Q: The target is a glutathione-specific gamma-glutamylcyclotransferase from a Rhodospirillaceae bacterium: MSGNDVWVFGYASLMWRPGFDHLDIVPARLFGYHRALCVYSFLYRGTPDNPGLVAGLLPGGSCQGKAIRVAGNNWDAVRSYLHEREMIYNVYIPKWMKARVKGRMTPVYGFIANPNHEQYAGYLSEDETARLIATGNGQQGSGLEYVENTVNHLLELGIDDRGLRRIHQLATTTKLP

The starting design is a 63-residue minibinder: MSEKEKRLVELLEEMKKAKDPDTLIRIIVKVYKIGAEANPELVREIIDLFLEKVKGMKMPEGN

Predicted complex (target, then binder):
């Protein structure tokens, strides 16, 4: 049954590198969650002394991203892959959510930030978020580089995340040595 | 010794014994939330041990 196909929602690296076979990738708007820099990074985009932030989904609002269609007979394999990729040490948790996909409200499978994991930063202010992005620097590079690349990639895909662009703007105008 | 310093001592002992990546990062988060001003030298010791132990490990990271 083609009606057994599953939609996976990508808001960051899944949009660019799904890593699994798929039938379609289309723009989508997730409702009830927004993209935020809400997970601390103590090694890759920051240090223990000066942590950075990486993306997650937080309750409230909406999120423009991609919906990725997985054939129903391939879903078990893709789900196993996603759990290995996204749920290492439960920093994120899986959730069925609703997104507008091709004009229709559609169930999508995705990963939200886990508020019970110590790396969860919670609802930081724009100023605090920008400060951590401006100063974080780790093994994969700076937090500013991470945010700048993410914003630019989303724009190339036709996605304008105004909240993330605002953080980038604040981080570049309040950058500290 | 303050309560924060007593907690840092406990976290140092936990770091010495910890072997898995998730436990290591959870300790570092707790040290960060206590704050270096409580005992900067003890915090440095915990961080240095963390950095030594995580060499070659896959660590929890965000998307």
């Amino acid at each position: 049954m083609s009606g057994n196909d599953v939609w996976v929602f990508g808001y960051a690296s899944l949009m660019w590198r799904p890593g699994f076979d798929h039938l379609d990738i289309v723009p989508a708007r997730l409702f009830g969650y927004h993209r935020a820099l809400c997970v601390y990074s103590f090694l890759y985009r920051g240090t223990p002394d000066n942590p950075g932030l990486v993306a997650g989904l937080l309750p409230g609002g909406s999120c423009q991203g991609k919906a990725i269609r997985v054939a129903g007979n391939n879903w078990d394999a893709v789900r196993s892959y996603l759990h290995e990729r996204e749920m290492i040490y439960n920093v994120y948790i899986p959730k069925w959510m609703k997104a507008r996909v091709k004009g229709r409200m559609t169930p999508v499978y995705g990963f939200i930030a886990n508020p019970n994991h110590e790396q969860y930063a919670g609802y930081l202010s724009e100023d605090e978020t920008a400060r951590l992005i401006a100063t974080g620097n780790g093994q994969q590079g700076s937090g500013l580089e991470y945010v700048e690349n993410t914003v630019n990639h989303l724009l190339e895909l036709g996605i304008d995340d105004r909240g993330l662009r605002r953080i980038h703007q604040l981080a570049t105008t309040t950058k500290l040595p | 010794m303050s309560e924060k310093e007593k907690r840092l001592v406990e976290l140092l002992e936990e770091m010495k014994k910890a072997k898995d990546p998730d436990t290591l990062i959870r300790i570092i988060v707790k040290v960060y939330k206590i704050g270096a001003e409580a005992n900067p030298e003890l915090v440095r010791e915990i961080i240095d041990l963390f950095l030594e132990k995580v060499k070659g490990m896959k660590m929890p990271e965000g998307n």

Where do they meet?

A: Mostly at target loops. The binder's helix 2 lies against target F42, Y89 and H117 to Q119, helix 3 meets target P48 and D49, and the C-terminal tail reaches target Y44, Y11 and Y92. All structures and binding outcomes here are predictions from modeled complexes, not measurements.

Q: What does the binder substitution R26K do?

A: Predicted binding is unchanged. In helix 2, lysine still rests against target H117 and E118 but loses arginine's salt bridge to E118, which therefore seems dispensable. The starting design remains the incumbent, the best so far.

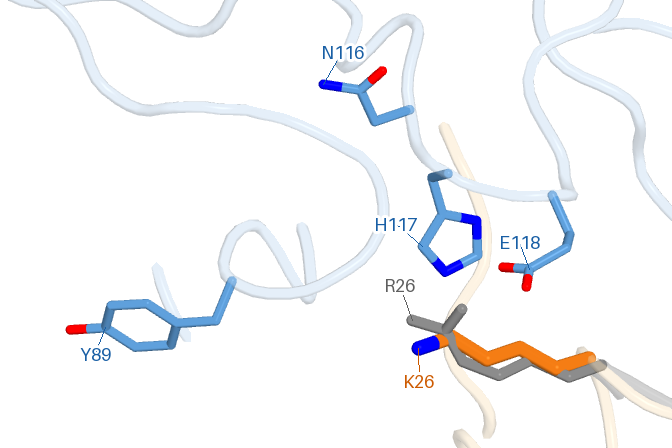
R26K beside target H117 and E118, with the old side chain gray, the new one orange and target residues blue. Throughout, dashed lines are the polar contacts of just the one model drawn; the text counts only contacts that most of the models share.

Q: And F50W, in helix 3?

A: This mutant outperforms the incumbent in silico and replaces it. Phenylalanine touches only target P48, while tryptophan also reaches F42 and L43, probably burying more of this hydrophobic patch. Elsewhere, binder D22 gains a hydrogen bond to the backbone of target N90.

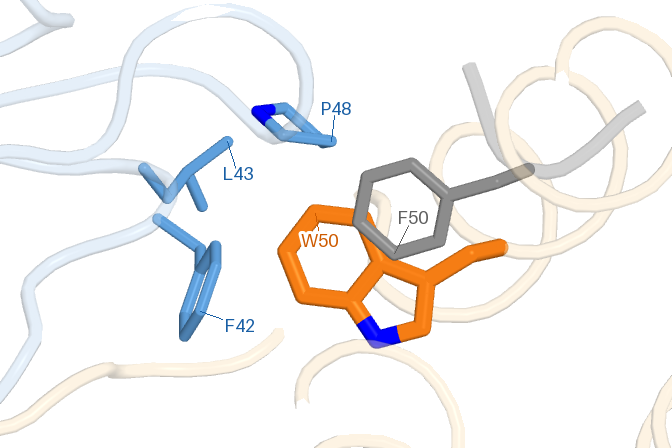
F50W with target F42, L43 and P48.

Q: How does Y32R fare?

A: It is predicted to bind worse, so the incumbent stays. The helix 2 tyrosine sits against target Y40, F42 and P51, and arginine loses F42. A flexible, charged chain likely suits these rings less well than an aromatic one.

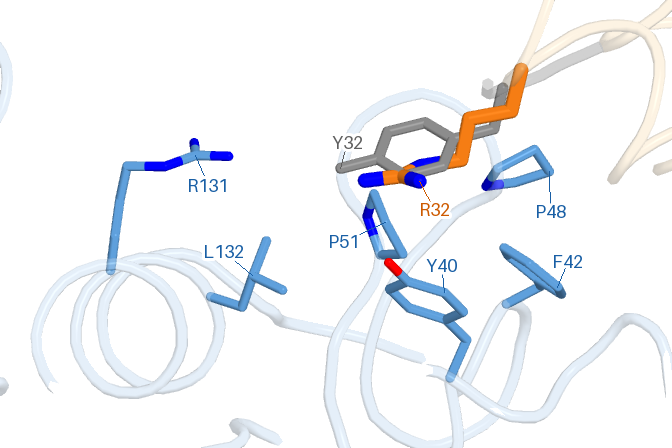
Y32R with target Y40, F42 and P51.

Q: What about D22E, R26D, R44Q and L51A together?

A: Predicted binding is greatly reduced. Binder E22 loses aspartate's hydrogen bonds to target N90 and H117, and D26 puts negative charge near target E118. In helix 3, Q44 gives up the salt bridge to target D49, while position 51 had little contact to lose. Repulsion and lost polar bonds may both contribute.

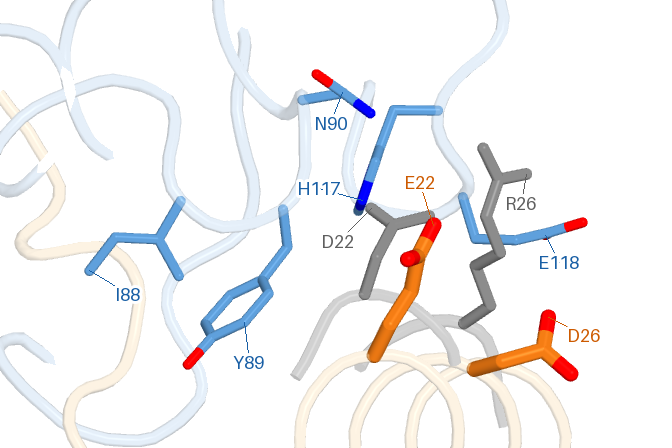
D22E and R26D near target N90, H117 and E118.

Q: And I25F with E61T?

A: The pair underperforms in silico. Binder I25 fits against target F42, Y89 and Q119, but the bulkier phenylalanine keeps only Q119. In the tail, threonine trades glutamate's salt bridges to target R17 and R85 for hydrogen bonds. Either change could be responsible.

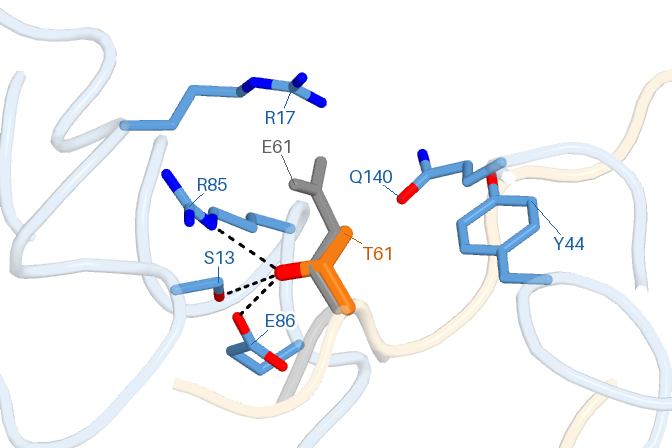
E61T with target S13, R17, R85 and E86.

Q: What happens with R44Y, L51I, E61Q and N63R?

A: They are expected to reduce affinity. The binder's new tyrosine hydrogen-bonds to target D49 in place of a salt bridge, I51 makes no lasting contact, and Q61 loses both salt bridges. R63 forfeits asparagine's backbone hydrogen bonds with target Y11 to L14 and brings positive charge near target R85. No single cause stands out.

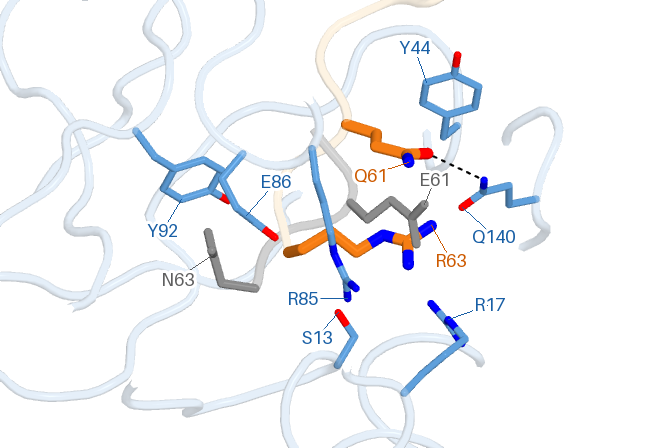
N63R and E61Q near target R17, R85, E86 and Y92.

Q: How about V29A with P60A?

A: Predicted binding is improved, and both substitutions enter the incumbent. Binder A29 keeps target F42 and E118 but releases Q119, while A60 adds target E86 to its contacts with Y89 and Y92. Binder K33 also gains a hydrogen bond to the target's E118 backbone. A smaller residue may let helix 2 settle closer, or the tail may benefit from losing a rigid proline.

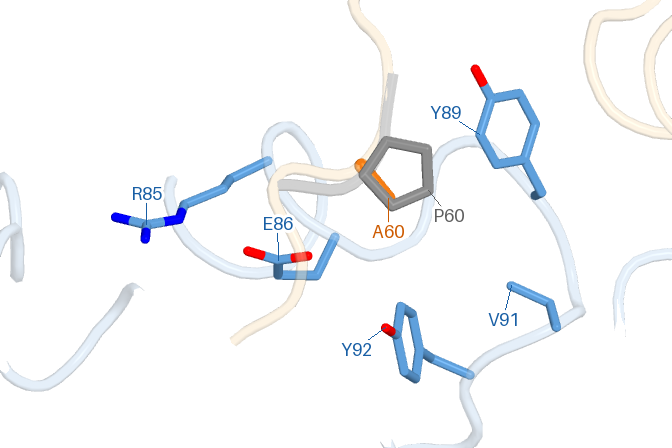
P60A with target E86, Y89 and Y92.

Q: What of R26L, K33H, K58R and E61R?

A: This mutant is predicted to bind worse. Binder L26 loses the salt bridge to target E118, though H33 keeps the backbone bond there. In the tail, R58 loses the salt bridge to target E84, and R61 those to R17 and R85. Reversing charge beside target arginines is a plausible but unisolated cause.

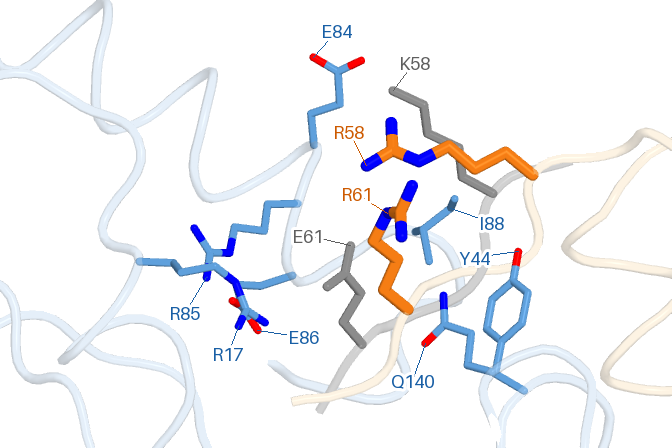
E61R and K58R near target R17, E84 and R85.

Q: And R26Y with N63V?

A: Predicted binding is reduced. Binder Y26 touches target E118 but loses H117 and the salt bridge. V63 adds hydrophobic contact with target L14 and Y92, keeping most backbone bonds but losing those to Y11 and E86. Neither can be blamed individually.

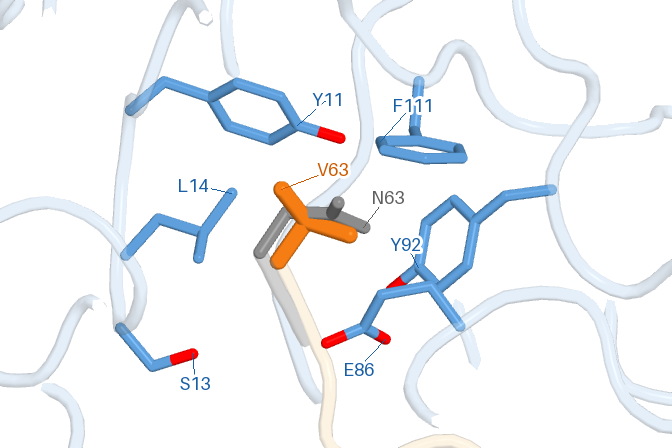
N63V with target Y11, L14, Y92 and F111.

Q: What does R26A do alone?

A: It performs on a par with the incumbent in silico and is not kept. Alanine retains only contact with target E118, while binder K33 forms a salt bridge to that residue, perhaps compensating.

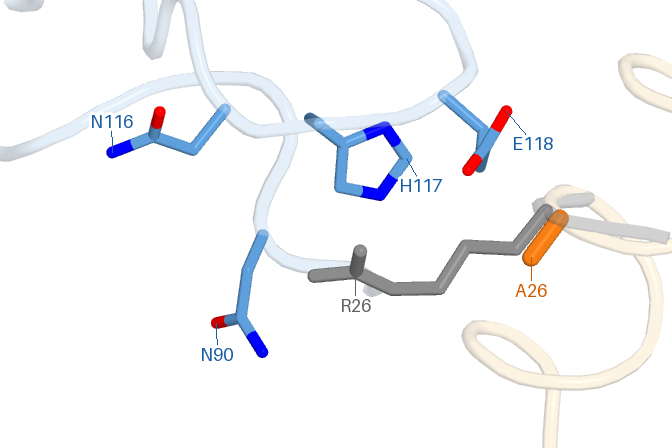
R26A beside target H117 and E118.

Q: How do A29I and M59Y fare?

A: They are expected to reduce affinity. Binder I29 regains target Q119, and Y59 keeps methionine's contacts with target L43, Y44 and Y89. These contacts leave the result unexplained, although binder D22 loses its bonds to target N90, so added bulk might shift the fit.

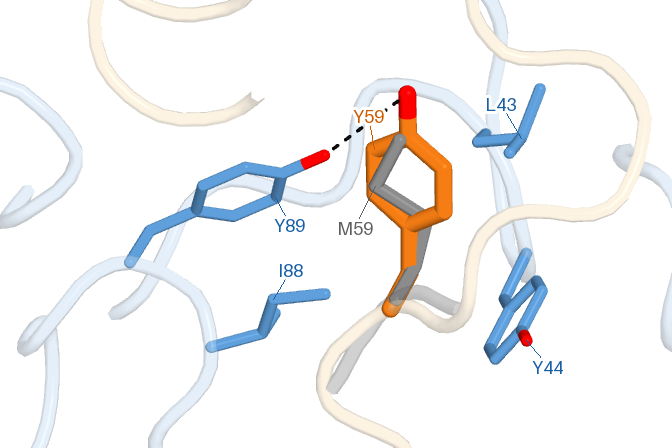
M59Y with target L43, Y44 and Y89.

Q: And Y32S with E61Q?

A: The mutant underperforms in silico. Binder S32 hydrogen-bonds to the target's P48 backbone but loses Y40 and P51. Q61 keeps its backbone bonds yet cannot form salt bridges to target R17 and R85. Both the ring and the charge may matter.

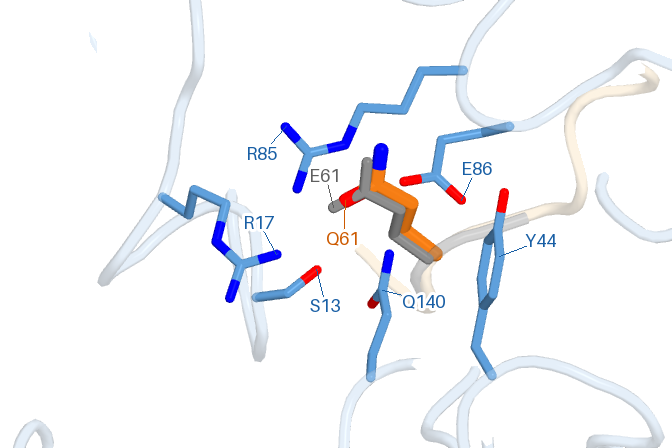
E61Q with target R17, Y44 and R85.

Q: What about G62S, in the tail?

A: Predicted binding is unchanged, and the incumbent stands. Serine only grazes target E86, losing glycine's backbone bonds to E86 and Y146. Binder E61 gains a hydrogen bond to target S41, which may offset this.

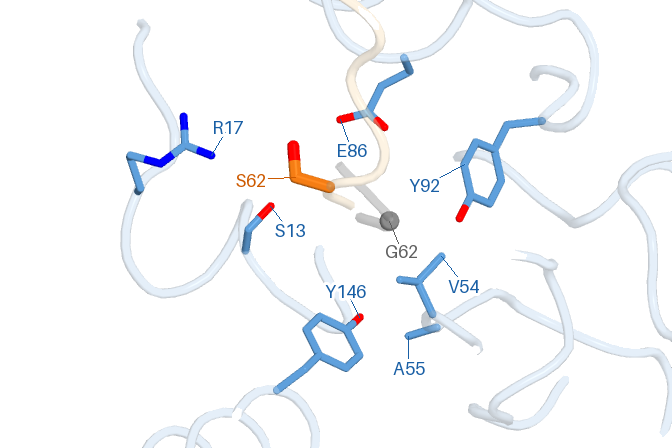
G62S near target E86 and Y146.

Q: And R26K with K33G?

A: The pair is predicted to bind worse. Binder K26 again loses the salt bridge to target E118, and G33 loses the bond to its backbone. Since R26K was neutral in the starting design, K33G is the likelier cause, and glycine may also loosen the helix.

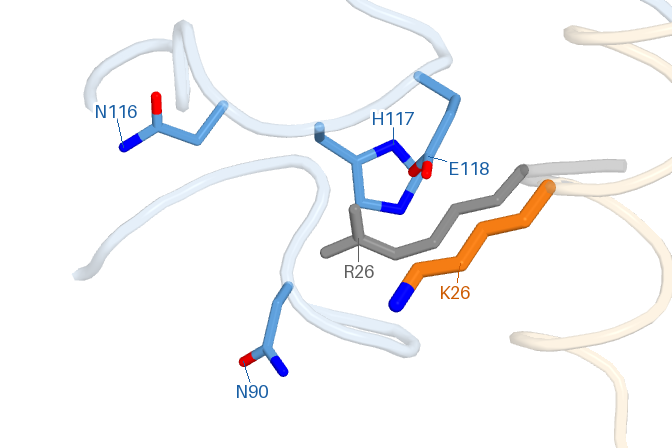
R26K near target N90, H117 and E118.

Q: What comes of P21Q, A29M, Y32A and N63G?

A: They are expected to reduce affinity sharply. Binder Q21 shifts from target I88 to Y89, and M29 adds Q119. A32 all but abandons the target's Y40, F42 and P51 patch, and G63 has no side chain to set against target Y11 and F111. Stripping both sites may explain the drop.

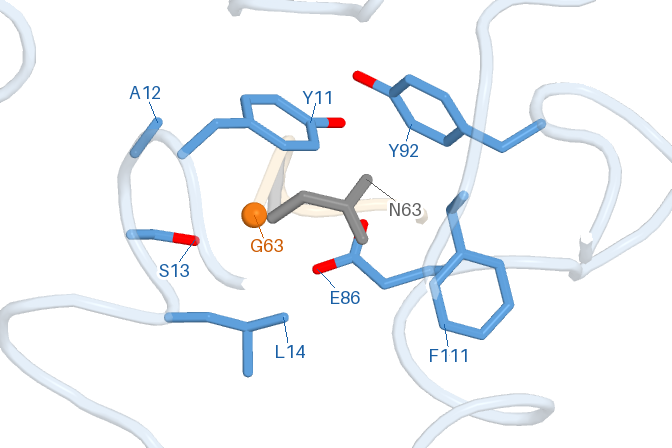
N63G with target Y11, L14 and F111.

Q: How does A60G do?

A: It is predicted to bind about as well, so alanine stays. Glycine gives up target E86, Y89 and Y92, and binder E61 loses its salt bridge to target R17. Apparently these contacts are not essential.

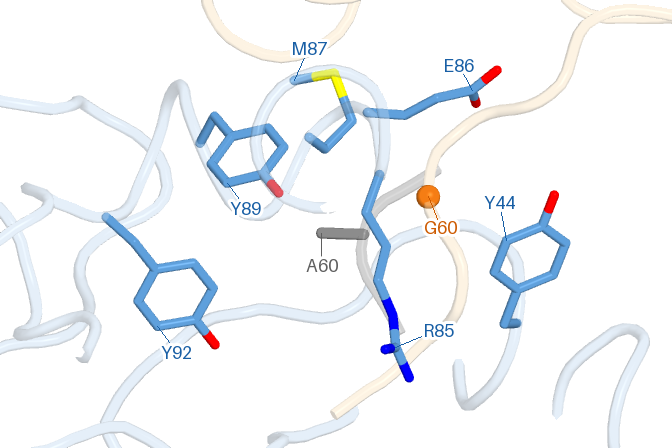
A60G near target E86, Y89 and Y92.

Q: And R26E with K33E?

A: This mutant underperforms in silico by a wide margin. Binder E26 loses the salt bridge to target E118, while E33 replaces a backbone hydrogen bond with negative charge close to that glutamate. Since alanine is tolerated at 26, repulsion seems likelier to matter than the missing arginine.

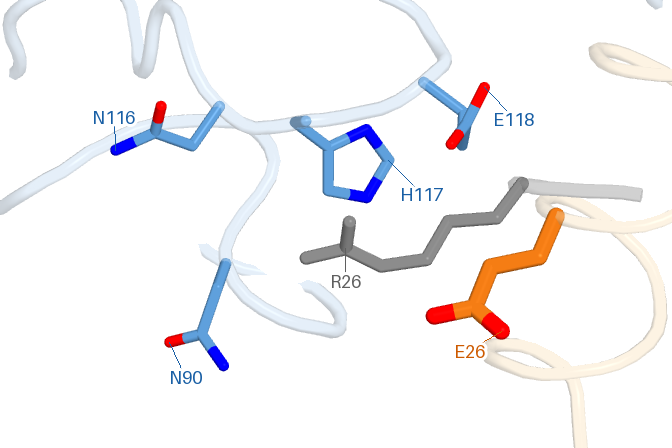
R26E beside target H117 and E118.

Q: What about P21A, T23S, R26Q and N63P?

A: Predicted binding is improved, and all four are kept. Binder A21 moves from target I88 to Y89, and position 23 stays out of contact. Q26 hydrogen-bonds to the target's E118 backbone, while binder K33 takes up the salt bridge. P63 nestles among target Y11, L14, Y92 and F111, keeping backbone bonds with A12 to L14. Proline's rigidity may help, but valine made similar contacts in a mutant that underperformed, so the credit is unclear.

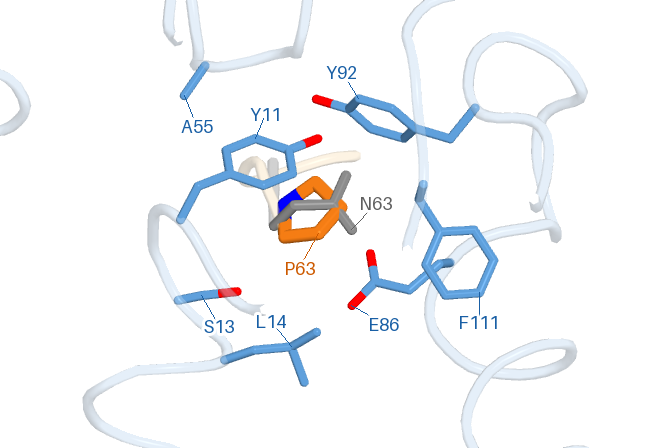
N63P with target Y11, L14, Y92 and F111.

Q: Which design is best overall?

A: That mutant, which is predicted to bind far better than the start. It carries P21A, T23S, R26Q, V29A, F50W, P60A and N63P: MSEKEKRLVELLEEMKKAKDADSLIQIIAKVYKIGAEANPELVREIIDLWLEKVKGMKMAEGP

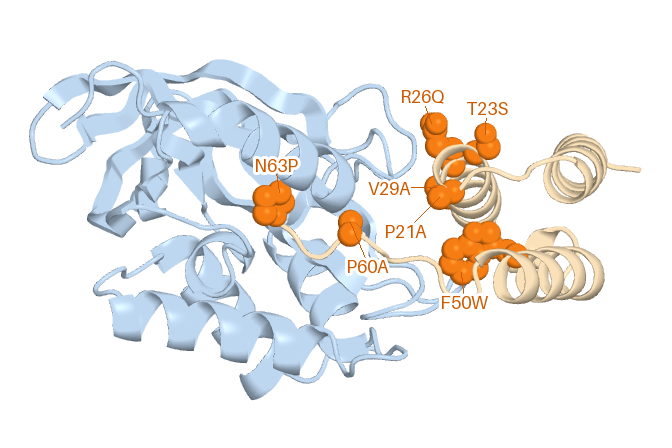
The final complex, with the target pale blue, the binder pale orange and side chains that differ from the start as orange spheres.

Q: What does this target want from a binder?

A: The predictions favor aromatic residues against the target's patch around F42 and P48. Tryptophan at binder 50 and tyrosine at 32 have the clearest support, from single substitutions.

The rest is inferred mainly from combined changes. In helix 2, the predictions favor isoleucine at 25, a small residue at 29, lysine at 33 facing target E118, and aspartate at 22, whose bonds to target N90 vanish in many underperforming mutants. Position 26 tolerates lysine, alanine or glutamine. In helix 3, arginine at 44 complements target D49.

In the tail, they favor methionine at 59, glutamate at 61 near the target's arginines, and proline or asparagine at 63, with backbone bonds to target A12 through L14. Positions 60 and 62 accept the small residues tried.

The predictions argue against acidic residues near target E118, positive charge at binder 61 or 63, extra bulk at 25 or 29, and removing the ring at 32.